# Designing an antibody Fv against CcgAII

The target is CcgAII, a bacterial protein, and the sequence used here may represent a single domain. The binding site is mostly helical, with exposed hydrophobic and aromatic side chains alongside acidic ones.

Target sequence: MTTQTLEQTLEDFRRQCESFARKQQPRCGLIYELYQRRLSADIDGYLAGVPAEYREELIAVARREFDYLTQDEIAEEIRQDRENDYCSHGIERNCCPLGCGDLDDY

Starting Fv: VH: QVQLVQSGAEVKKPGASVKVSCKAFGYTSGLRPIHWVRQAPGQGLEWVGWIIPIIGITNYAQKFQGRVTMTRDTSISTAYMELSRLRSDDTAVYYCARQGYKTVNLDIWGQGTMVTVSS VL: DIQMTQSPSSVSASVGDRVTIACRASESLGLFLNWYQQRPGKAPQLLIYAVSVLQSGVPSRFSGSGSGTDFTLTINSLQPEDFATYYCQQAKGTVLTFGGGTKLEIK

Computed backbone of the complex, before any changes:
């Protein structure tokens, strides 16, 4: 297989991330944080298959151009939401749309 | 401290287009989804659509499909709504609003832009 | 689109009264129900989100409740500044819809 340049790899990655975003947005309704999490999971799946030498550059593009978050960052957001009483925990256990509710367990 | 400032009032003829701007101020805003909501004189609130500024993905209410275009310029923290083929019943105040955290609430609103469509 | 029905469309009340405003959705909303207050000549302001959580700065005389398709905004001990129009809003679907509004007027 012909080795792709970094420039071609970035172009393919951007195209794929845009495809992921357009797939996920309708499935999340209007909940931006759910969309961001699901988009980031799709991007993680793509990143697993790219050469390790390019991954840092691709992650930088994902953060800058697609608002990507790592799974560790998502987990920390969920933890912080649970610790700050402005999460909807005080009303119902599934009240937080991003980290505590049924939508995250799809 | 965080605020949305909209462009000024517009008077248009039927068939024309209008483009309203919505600029975000405050160092913690500008990238959350921006919604557009209108209110005809004496009437209730009507959702027009929204844009995710960082990637430019939009979703419009069915009533406005084909007539509305929402865009953004993230370098100046500004969202735009353009409505074409204006009719007299498009006369309304047009608001931009930022989507707040969690349940798709609209926590910060612009001051509104009156668009008057008359012959 | 999810249809939102508010009732009553208007209500007259006196300072100190307790008022309830109802909002009904055409399908179950979970926590995706918000309330807004709009004073005359002003933009709407977020009042309550996630059915019952008060936005910062909102007085405790306001409360929200409900589940499924039926929701209520309650104002205890009305103050002069509470005379405004109130809207419910759903955000479960792919579009937002608002209720028709309830105008609260001084009796």

Binder residues carry H: for the heavy chain or L: for the light chain, and unprefixed residues belong to the target. Numbering is sequential along each chain. All structures and binding effects described here are computed predictions, not measurements.

The site takes in Ala21, Arg22 and Gln25, the loop residues Leu30 and Ile31, and the helical stretch from Tyr32 to Leu39. It also includes Glu65 to Asp67 and the region around Cys95. Each mutant is made from the best design so far, called the template, and compared with it.

## Mutant 1

The mutations are H:Arg32 to Tyr in CDR-H1 and H:Lys102 to Leu in CDR-H3. The arginine forms a salt bridge with Glu33, which the lysine only grazes.

The predicted interaction with the target suffers badly. The mutant cannot be placed reliably, so its contacts are unknown. Removing two positive charges near Glu33 is a plausible cause.

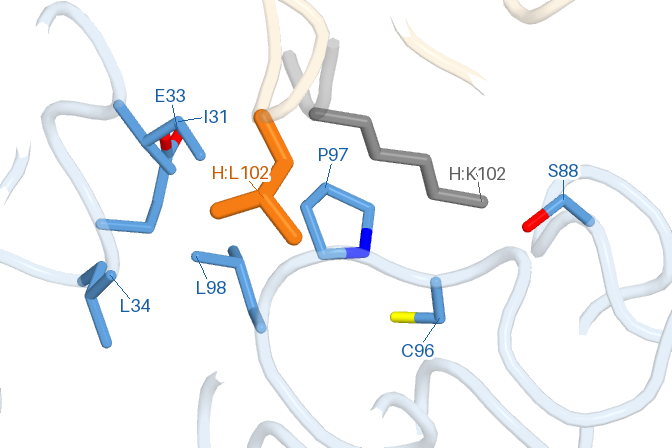
H:Lys102 to Leu near Ile31, Glu33 and Leu34, with the old side chain gray, the new one orange and target residues blue. These views use one predicted model apiece and draw its polar contacts as dashes; only those that persist from model to model count as bonds in the text.

## Mutant 2

Here H:Arg32 to Ile accompanies L:Thr94 to Asn in CDR-L3. The arginine pairs with Glu33, while the threonine brushes Gly29 and Leu30.

With these in place, the Fv is predicted to bind better, and it becomes the template. In a shifted pose, H:Ile32 and H:Leu31 rest against Tyr32, while H:Tyr27 and H:Ser29 hydrogen-bond to Asp67. L:Asn94 has no stable partner. The new CDR-H1 contacts may outweigh the arginine's salt bridge.

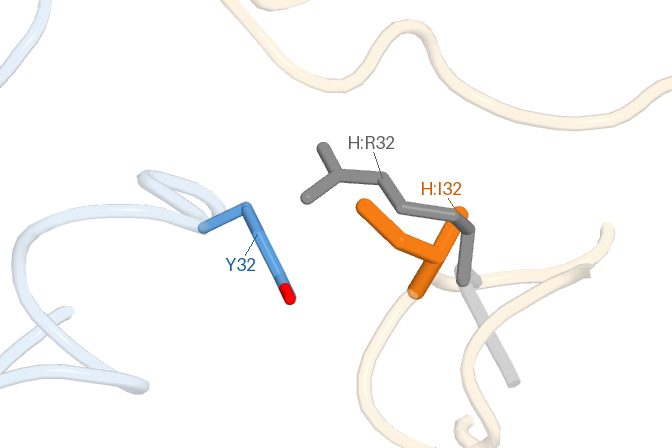
H:Arg32 to Ile beside Tyr32.

## Mutant 3

This mutant combines H:Ser29 to Tyr, H:Leu31 to Gly and, in CDR-H3, H:Val104 to Ile. The serine bonds to Asp67, the leucine nestles among Tyr32, Tyr35, Leu39 and Asp67, and the valine meets Leu30.

Modelled binding is worse than the template's. The pose moves, H:Tyr29 finds no lasting contact, and H:Gly31 only skims Tyr32 and Asp67. H:Ile104 still meets Leu30, so the lost CDR-H1 packing and hydrogen bonding are the likelier causes.

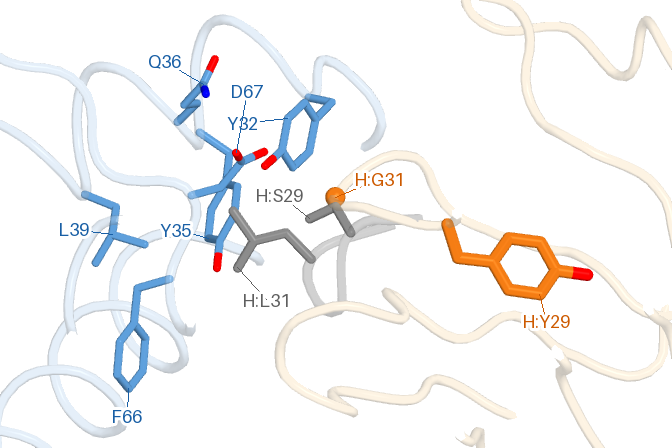
H:Leu31 to Gly and H:Ser29 to Tyr, with Tyr32, Tyr35, Leu39 and Asp67.

## Mutant 4

In CDR-L1, L:Leu31 to Lys and L:Phe32 to Met replace residues lying against Cys95 and Pro97, respectively.

The computed interaction is essentially unaffected, and the template stays. The lysine forms a salt bridge with Asp102, and the methionine lies along Cys95 to Pro97. However, the pose shifts and CDR-H1 loses hydrogen bonds to Asp67, so gains and losses may cancel.

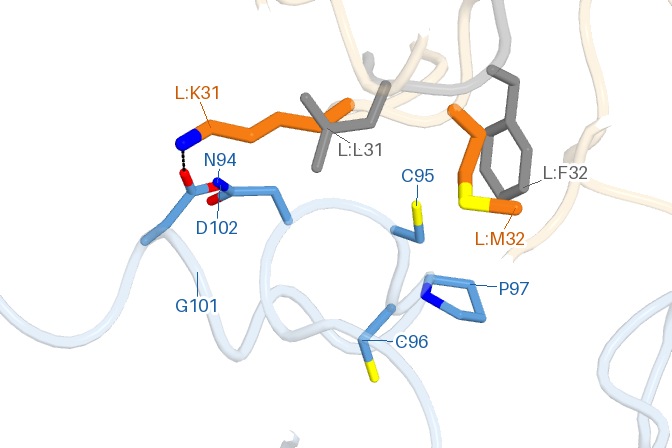
L:Leu31 to Lys and L:Phe32 to Met near Cys95, Pro97 and Asp102.

## Mutant 5

Now H:Ser29 to Tyr is paired with H:Lys102 to Leu. In the template, the serine bonds to Asp67, while the lysine makes a salt bridge with Glu33 and leans on Tyr86.

This Fv is expected to bind far worse, and no dependable pose emerges. Mutant 1 shares the lysine mutation and the outcome, which casts suspicion on the lost charge without isolating it.

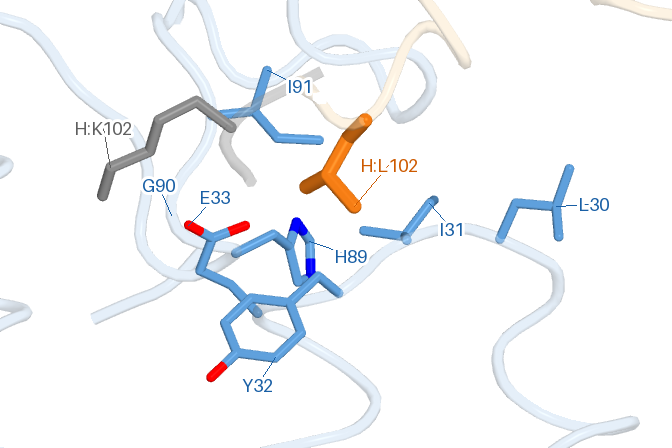
H:Lys102 to Leu near Tyr32, Glu33 and Ile91.

## Mutant 6

The mutations are H:Ile55 to Met in CDR-H2, L:Leu31 to Asn, and L:Ala50 to Ile in CDR-L2. H:Ile55 contacts Ala21, Arg22 and Gln25, with a backbone hydrogen bond to Arg22. Both light-chain residues touch Cys95.

Predicted binding falls below the template's. The methionine reaches Tyr35 but gives up Gln25 and the hydrogen bond. L:Asn31 moves to Asn94, and L:Ile50 has no consistent partner. Losses on either chain could be responsible.

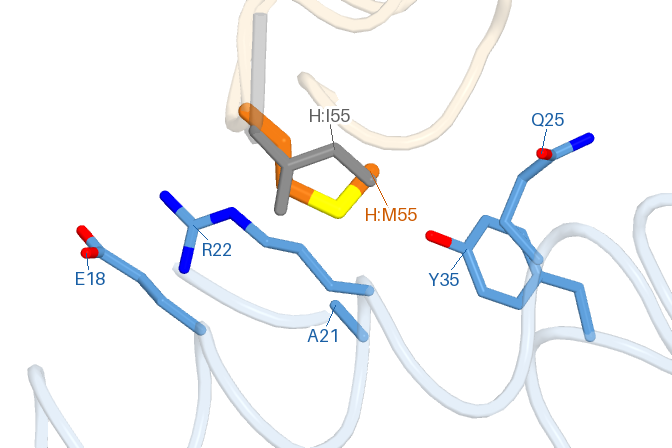
H:Ile55 to Met among Ala21, Arg22, Gln25 and Tyr35.

## Mutant 7

H:Leu31 to Met alters the residue seated against Tyr32, Tyr35 and Leu39, and H:Ile55 to Asp alters the one against Ala21, Arg22 and Gln25.

The modelled interaction suffers greatly, leaving no trustworthy pose. Aspartate would be costly to strip of water at a packing position, and flexible methionine may fit less snugly than leucine. The two effects cannot be separated.

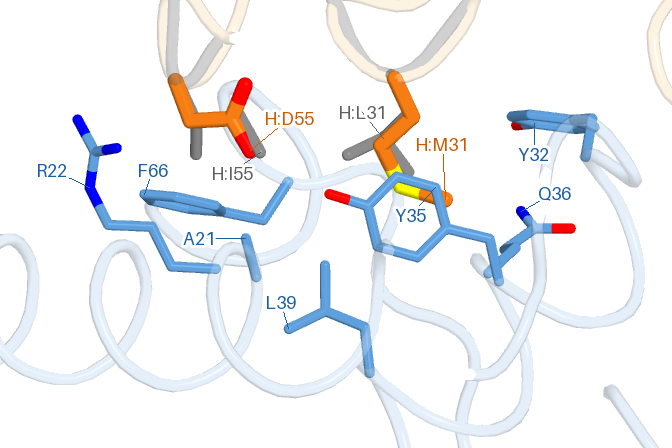
H:Leu31 to Met and H:Ile55 to Asp, with Ala21, Arg22, Tyr32 and Tyr35.

## Mutant 8

H:Ile32 to Val shortens a side chain resting on Tyr32. H:Lys102 to Asn replaces the partner of Glu33 and Tyr86.

With both in place, the Fv is predicted to bind far worse, and its placement is uncertain. Asparagine is polar, but short and neutral. Together with mutants 1 and 5, this suggests that H:102 needs lysine's charge or reach.

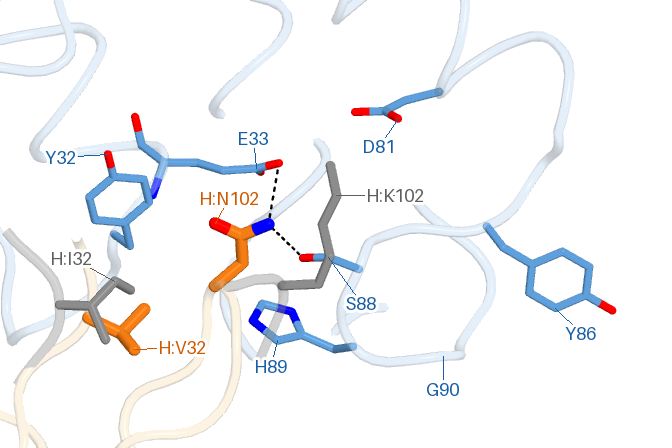
H:Lys102 to Asn and H:Ile32 to Val near Tyr32, Glu33 and Tyr86.

## Mutant 9

H:Gly30 to Leu in CDR-H1 comes with L:Leu31 to Asn. The glycine has no regular target contact, and L:Leu31 touches Cys95.

Computed binding is better than the template's, so both mutations are carried forward. H:Leu30 just reaches Glu65, L:Asn31 stays against Cys95, and H:Leu31 gains contact with Phe66. CDR-H1 may sit more favorably, but these small contact changes do not clearly explain the gain.

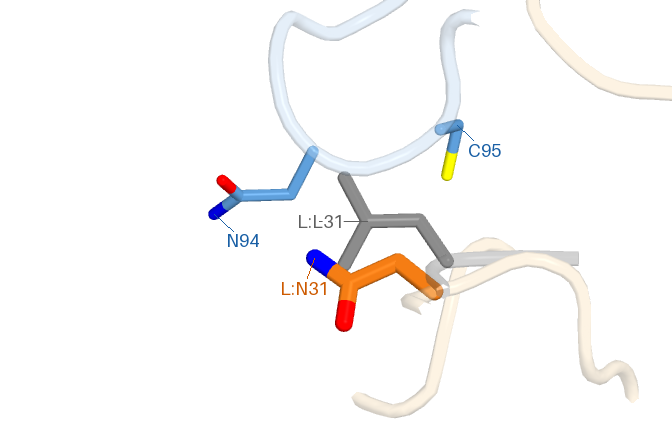
L:Leu31 to Asn beside Asn94 and Cys95.

## Mutant 10

This mutant carries H:Leu30 to Val, H:Ile57 to Val in CDR-H2, and L:Gly93 to Asp in CDR-L3. The old contacts are all faint: H:Leu30 with Glu65, H:Ile57 with Arg22 and Gln25, and L:Gly93 with Leu30.

The predicted interaction hardly changes, and the template is kept. The valines remain marginal, the aspartate finds no partner, and H:Leu31 loses Phe66. These peripheral positions seem tolerant.

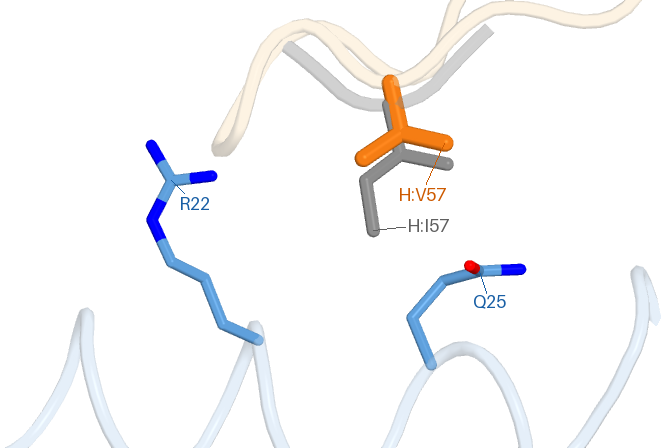
H:Ile57 to Val near Arg22 and Gln25.

## Mutant 11

H:Leu31 to Phe enlarges the residue surrounded by Tyr32, Tyr35, Leu39, Phe66 and Asp67. H:Ile32 to Arg restores the starting residue at a position now touching Tyr32.

The resulting Fv is expected to bind far worse. The arginine regains its Glu33 salt bridge, but the pose shifts. H:Phe31 leaves Tyr32, Tyr35 and Leu39 to lie along Glu65 to Asp67, and H:Ser29 loses its hydrogen bond. The ring is probably too bulky for leucine's niche.

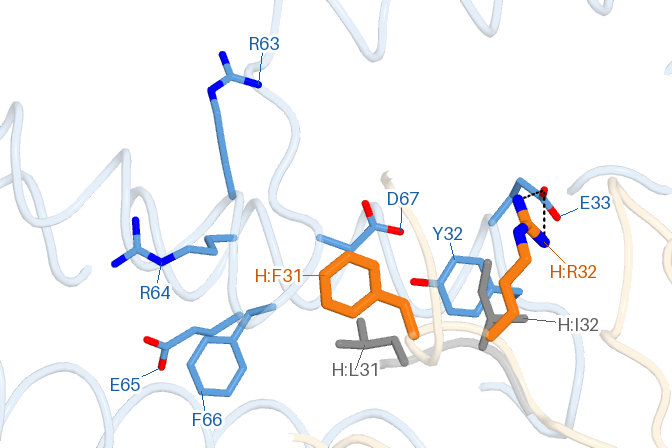
H:Leu31 to Phe and H:Ile32 to Arg, with Tyr32, Glu33, Phe66 and Asp67.

## Mutant 12

The mutations are H:Ile55 to Leu, H:Tyr101 to Arg in CDR-H3, and L:Gly93 to Lys. The isoleucine sits on Ala21 and Arg22, the tyrosine meets Tyr32, and the glycine grazes Leu30.

Modelled binding is on par with that of the template, which stays. H:Leu55 extends to Glu18 but lacks the backbone bond to Arg22, and L:Lys93 makes no lasting contact. H:Arg101 keeps Tyr32 and adds salt bridges to Glu33 and Glu77. The cost of desolvating these charges may offset their attraction.

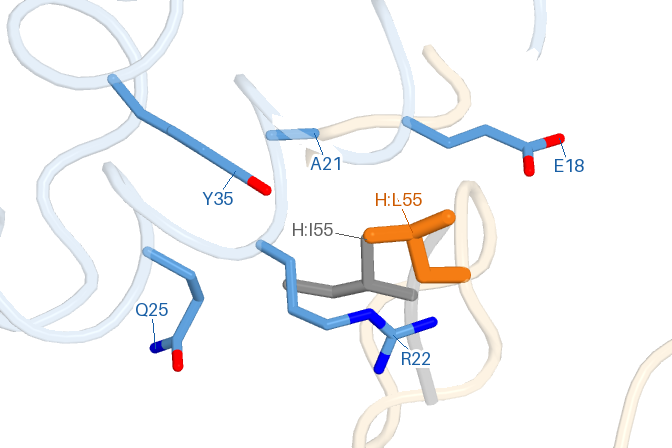
H:Ile55 to Leu beside Glu18, Ala21 and Arg22.

## Mutant 13

H:Ile57 to Leu joins two CDR-H3 mutations, H:Asn105 to Gly and H:Asp107 to Ile. The old isoleucine brushes Arg22 and Gln25, while the other two have no stable target contact.

The computed interaction benefits, and this mutant becomes the template. H:Leu57 and H:Trp50 press against Gln25, and H:Lys102 trades a backbone hydrogen bond to Glu33 for a salt bridge and packing. H:Gly105 and H:Ile107 stay off the target, so any contribution is presumably indirect, through loop shape or reduced negative charge.

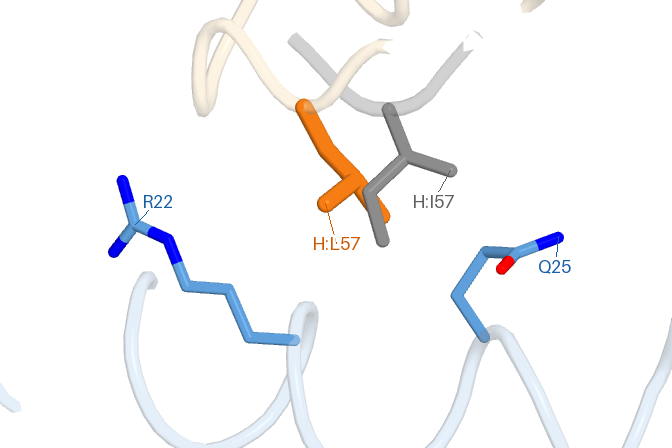
H:Ile57 to Leu near Arg22 and Gln25.

## Mutant 14

H:Ser29 to Asn changes a hydrogen-bond partner of Asp67, and H:Tyr101 to Phe removes the hydroxyl from a ring touching Tyr32.

This Fv is predicted to bind about equally well, and the template is unchanged. The asparagine bonds to both Asp67 and Tyr32, and the phenylalanine still meets Tyr32. Each replacement apparently preserves the useful chemistry.

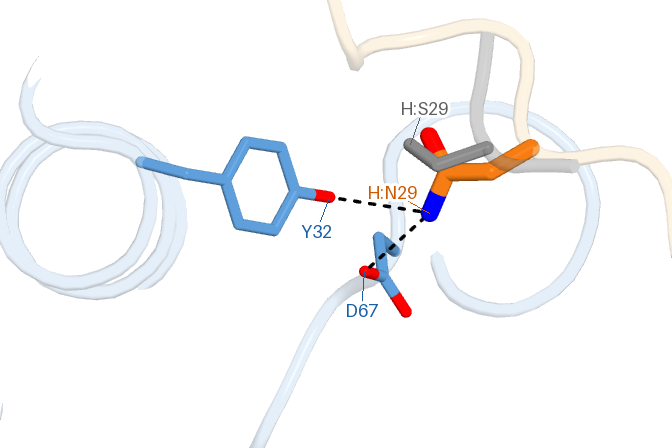
H:Ser29 to Asn with Tyr32 and Asp67.

## Mutant 15

H:Leu30 to Gly, H:Leu57 to Ile and L:Asn94 to Thr all restore starting residues. In the template, H:Leu30 grazes Glu65, H:Leu57 rests on Gln25, and L:Asn94 now hydrogen-bonds to Gln25.

Predicted binding roughly matches that of the template, which is retained. H:Ile57 contacts Arg22 and Gln25, L:Thr94 meets Gly29, and H:Gly30 has no partner. The earlier gains may therefore owe more to the mutations still present: H:Ile32, H:Gly105, H:Ile107 and L:Asn31.

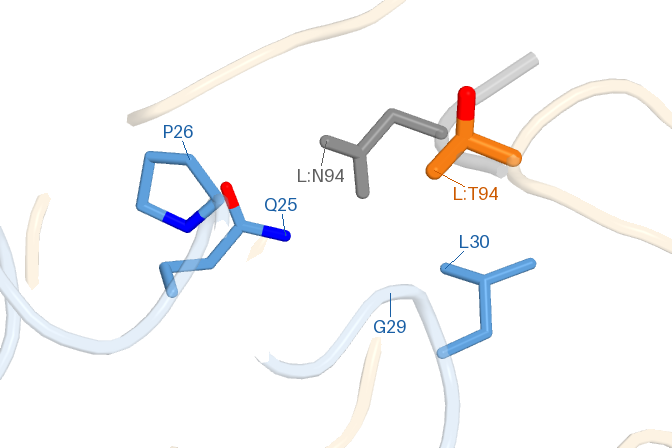
L:Asn94 to Thr near Gln25, Gly29 and Leu30.

## Mutant 16

H:Leu31 to Val shortens the side chain contacting Tyr32, Tyr35, Leu39 and Asp67. H:Gly100 to Met adds bulk at a CDR-H3 position that skims Tyr32.

The modelled interaction suffers severely. In an altered pose, the valine touches Phe66 but no longer Leu39, and the methionine still only skims Tyr32. H:Tyr101 gains hydrogen bonds to Gln36 and Glu77, so the contacts alone hardly explain so large a drop. Valine may be too short, or CDR-H3 may need glycine's backbone freedom.

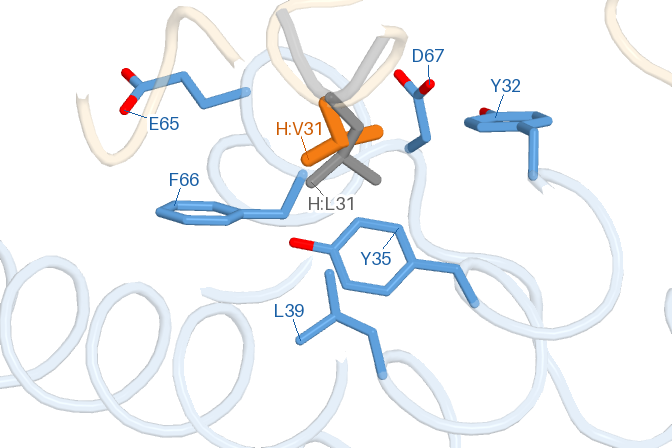
H:Leu31 to Val among Tyr32, Tyr35, Leu39 and Phe66.

## Mutant 17

The mutations are H:Leu30 to His, H:Ile52 to Arg in CDR-H2, and L:Asn31 to Phe. The isoleucine lies against Gln25 and Tyr35. The leucine lightly touches Glu65, and the asparagine brushes Asn94 and Cys95.

With these in place, the Fv is expected to bind far worse. H:Arg52 keeps Tyr35 and hydrogen-bonds to Gln25 and the Gly29 backbone, but the pose shifts and H:Leu31 loses Leu39. Neither new ring engages the target. The long, charged arginine may displace neighboring packing.

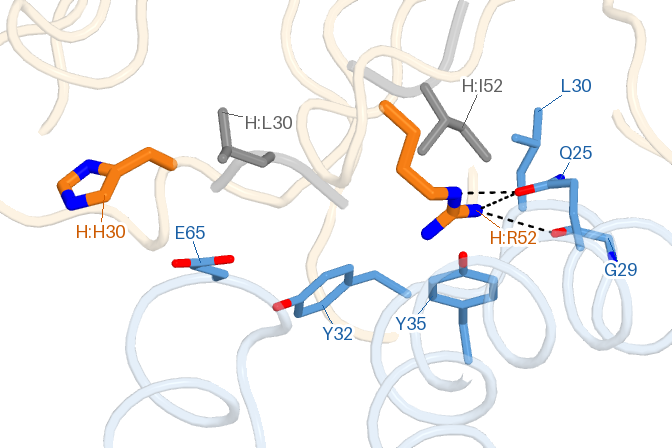
H:Ile52 to Arg and H:Leu30 to His, with Gln25, Gly29, Tyr35 and Glu65.

## The best design

Mutant 13 is the best overall, with a confidently modelled interface and far better predicted binding than the starting Fv. It carries the mutations of mutants 2, 9 and 13: H:Leu30, H:Ile32, H:Leu57, H:Gly105, H:Ile107, L:Asn31 and L:Asn94.

Final Fv: VH: QVQLVQSGAEVKKPGASVKVSCKAFGYTSLLIPIHWVRQAPGQGLEWVGWIIPIIGLTNYAQKFQGRVTMTRDTSISTAYMELSRLRSDDTAVYYCARQGYKTVGLIIWGQGTMVTVSS VL: DIQMTQSPSSVSASVGDRVTIACRASESLGNFLNWYQQRPGKAPQLLIYAVSVLQSGVPSRFSGSGSGTDFTLTINSLQPEDFATYYCQQAKGNVLTFGGGTKLEIK

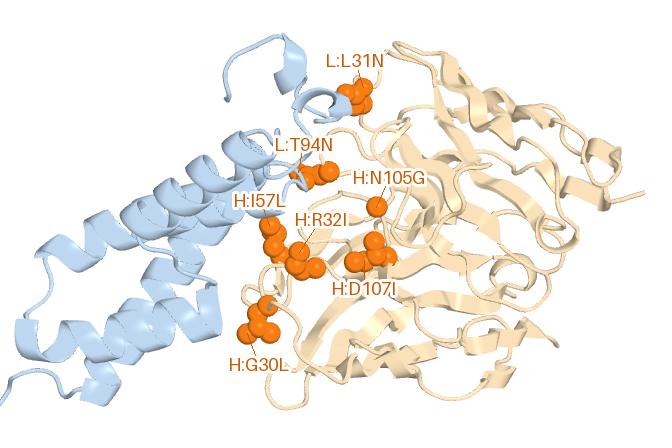
The final complex, with the target pale blue, the binder pale orange and side chains that differ from the start as orange spheres.

## What CcgAII wants from a binder

The predictions favor an interface carried mainly by the heavy chain. Since every mutant combines mutations, preferences at single positions remain inferences.

In CDR-H1, they favor leucine at H:31 against Tyr32, Tyr35 and Leu39, isoleucine at H:32 on Tyr32, and a small hydrogen-bond donor, serine or asparagine, at H:29 for Asp67. In CDR-H2, they favor isoleucine at H:52 and isoleucine or leucine at H:55 and H:57, along the helix bearing Ala21, Arg22 and Gln25.

In CDR-H3, they favor lysine at H:102 facing Glu33, while H:101 accepts tyrosine, phenylalanine or arginine against Tyr32. H:Val104 and H:Trp50 cover Leu30, whose backbone bonds to H:Gln99. The light chain adds L:Phe32 on Ile31 and a replaceable hydrogen bond from L:Asn94 to Gln25.

The predictions argue against replacing H:Lys102, changing the size or shape of H:Leu31, placing a charge at H:52 or H:55, and possibly adding bulk at H:100. Extra salt bridges and hydrogen bonds bring no predicted gain when the CDR-H1 packing is disturbed along the way.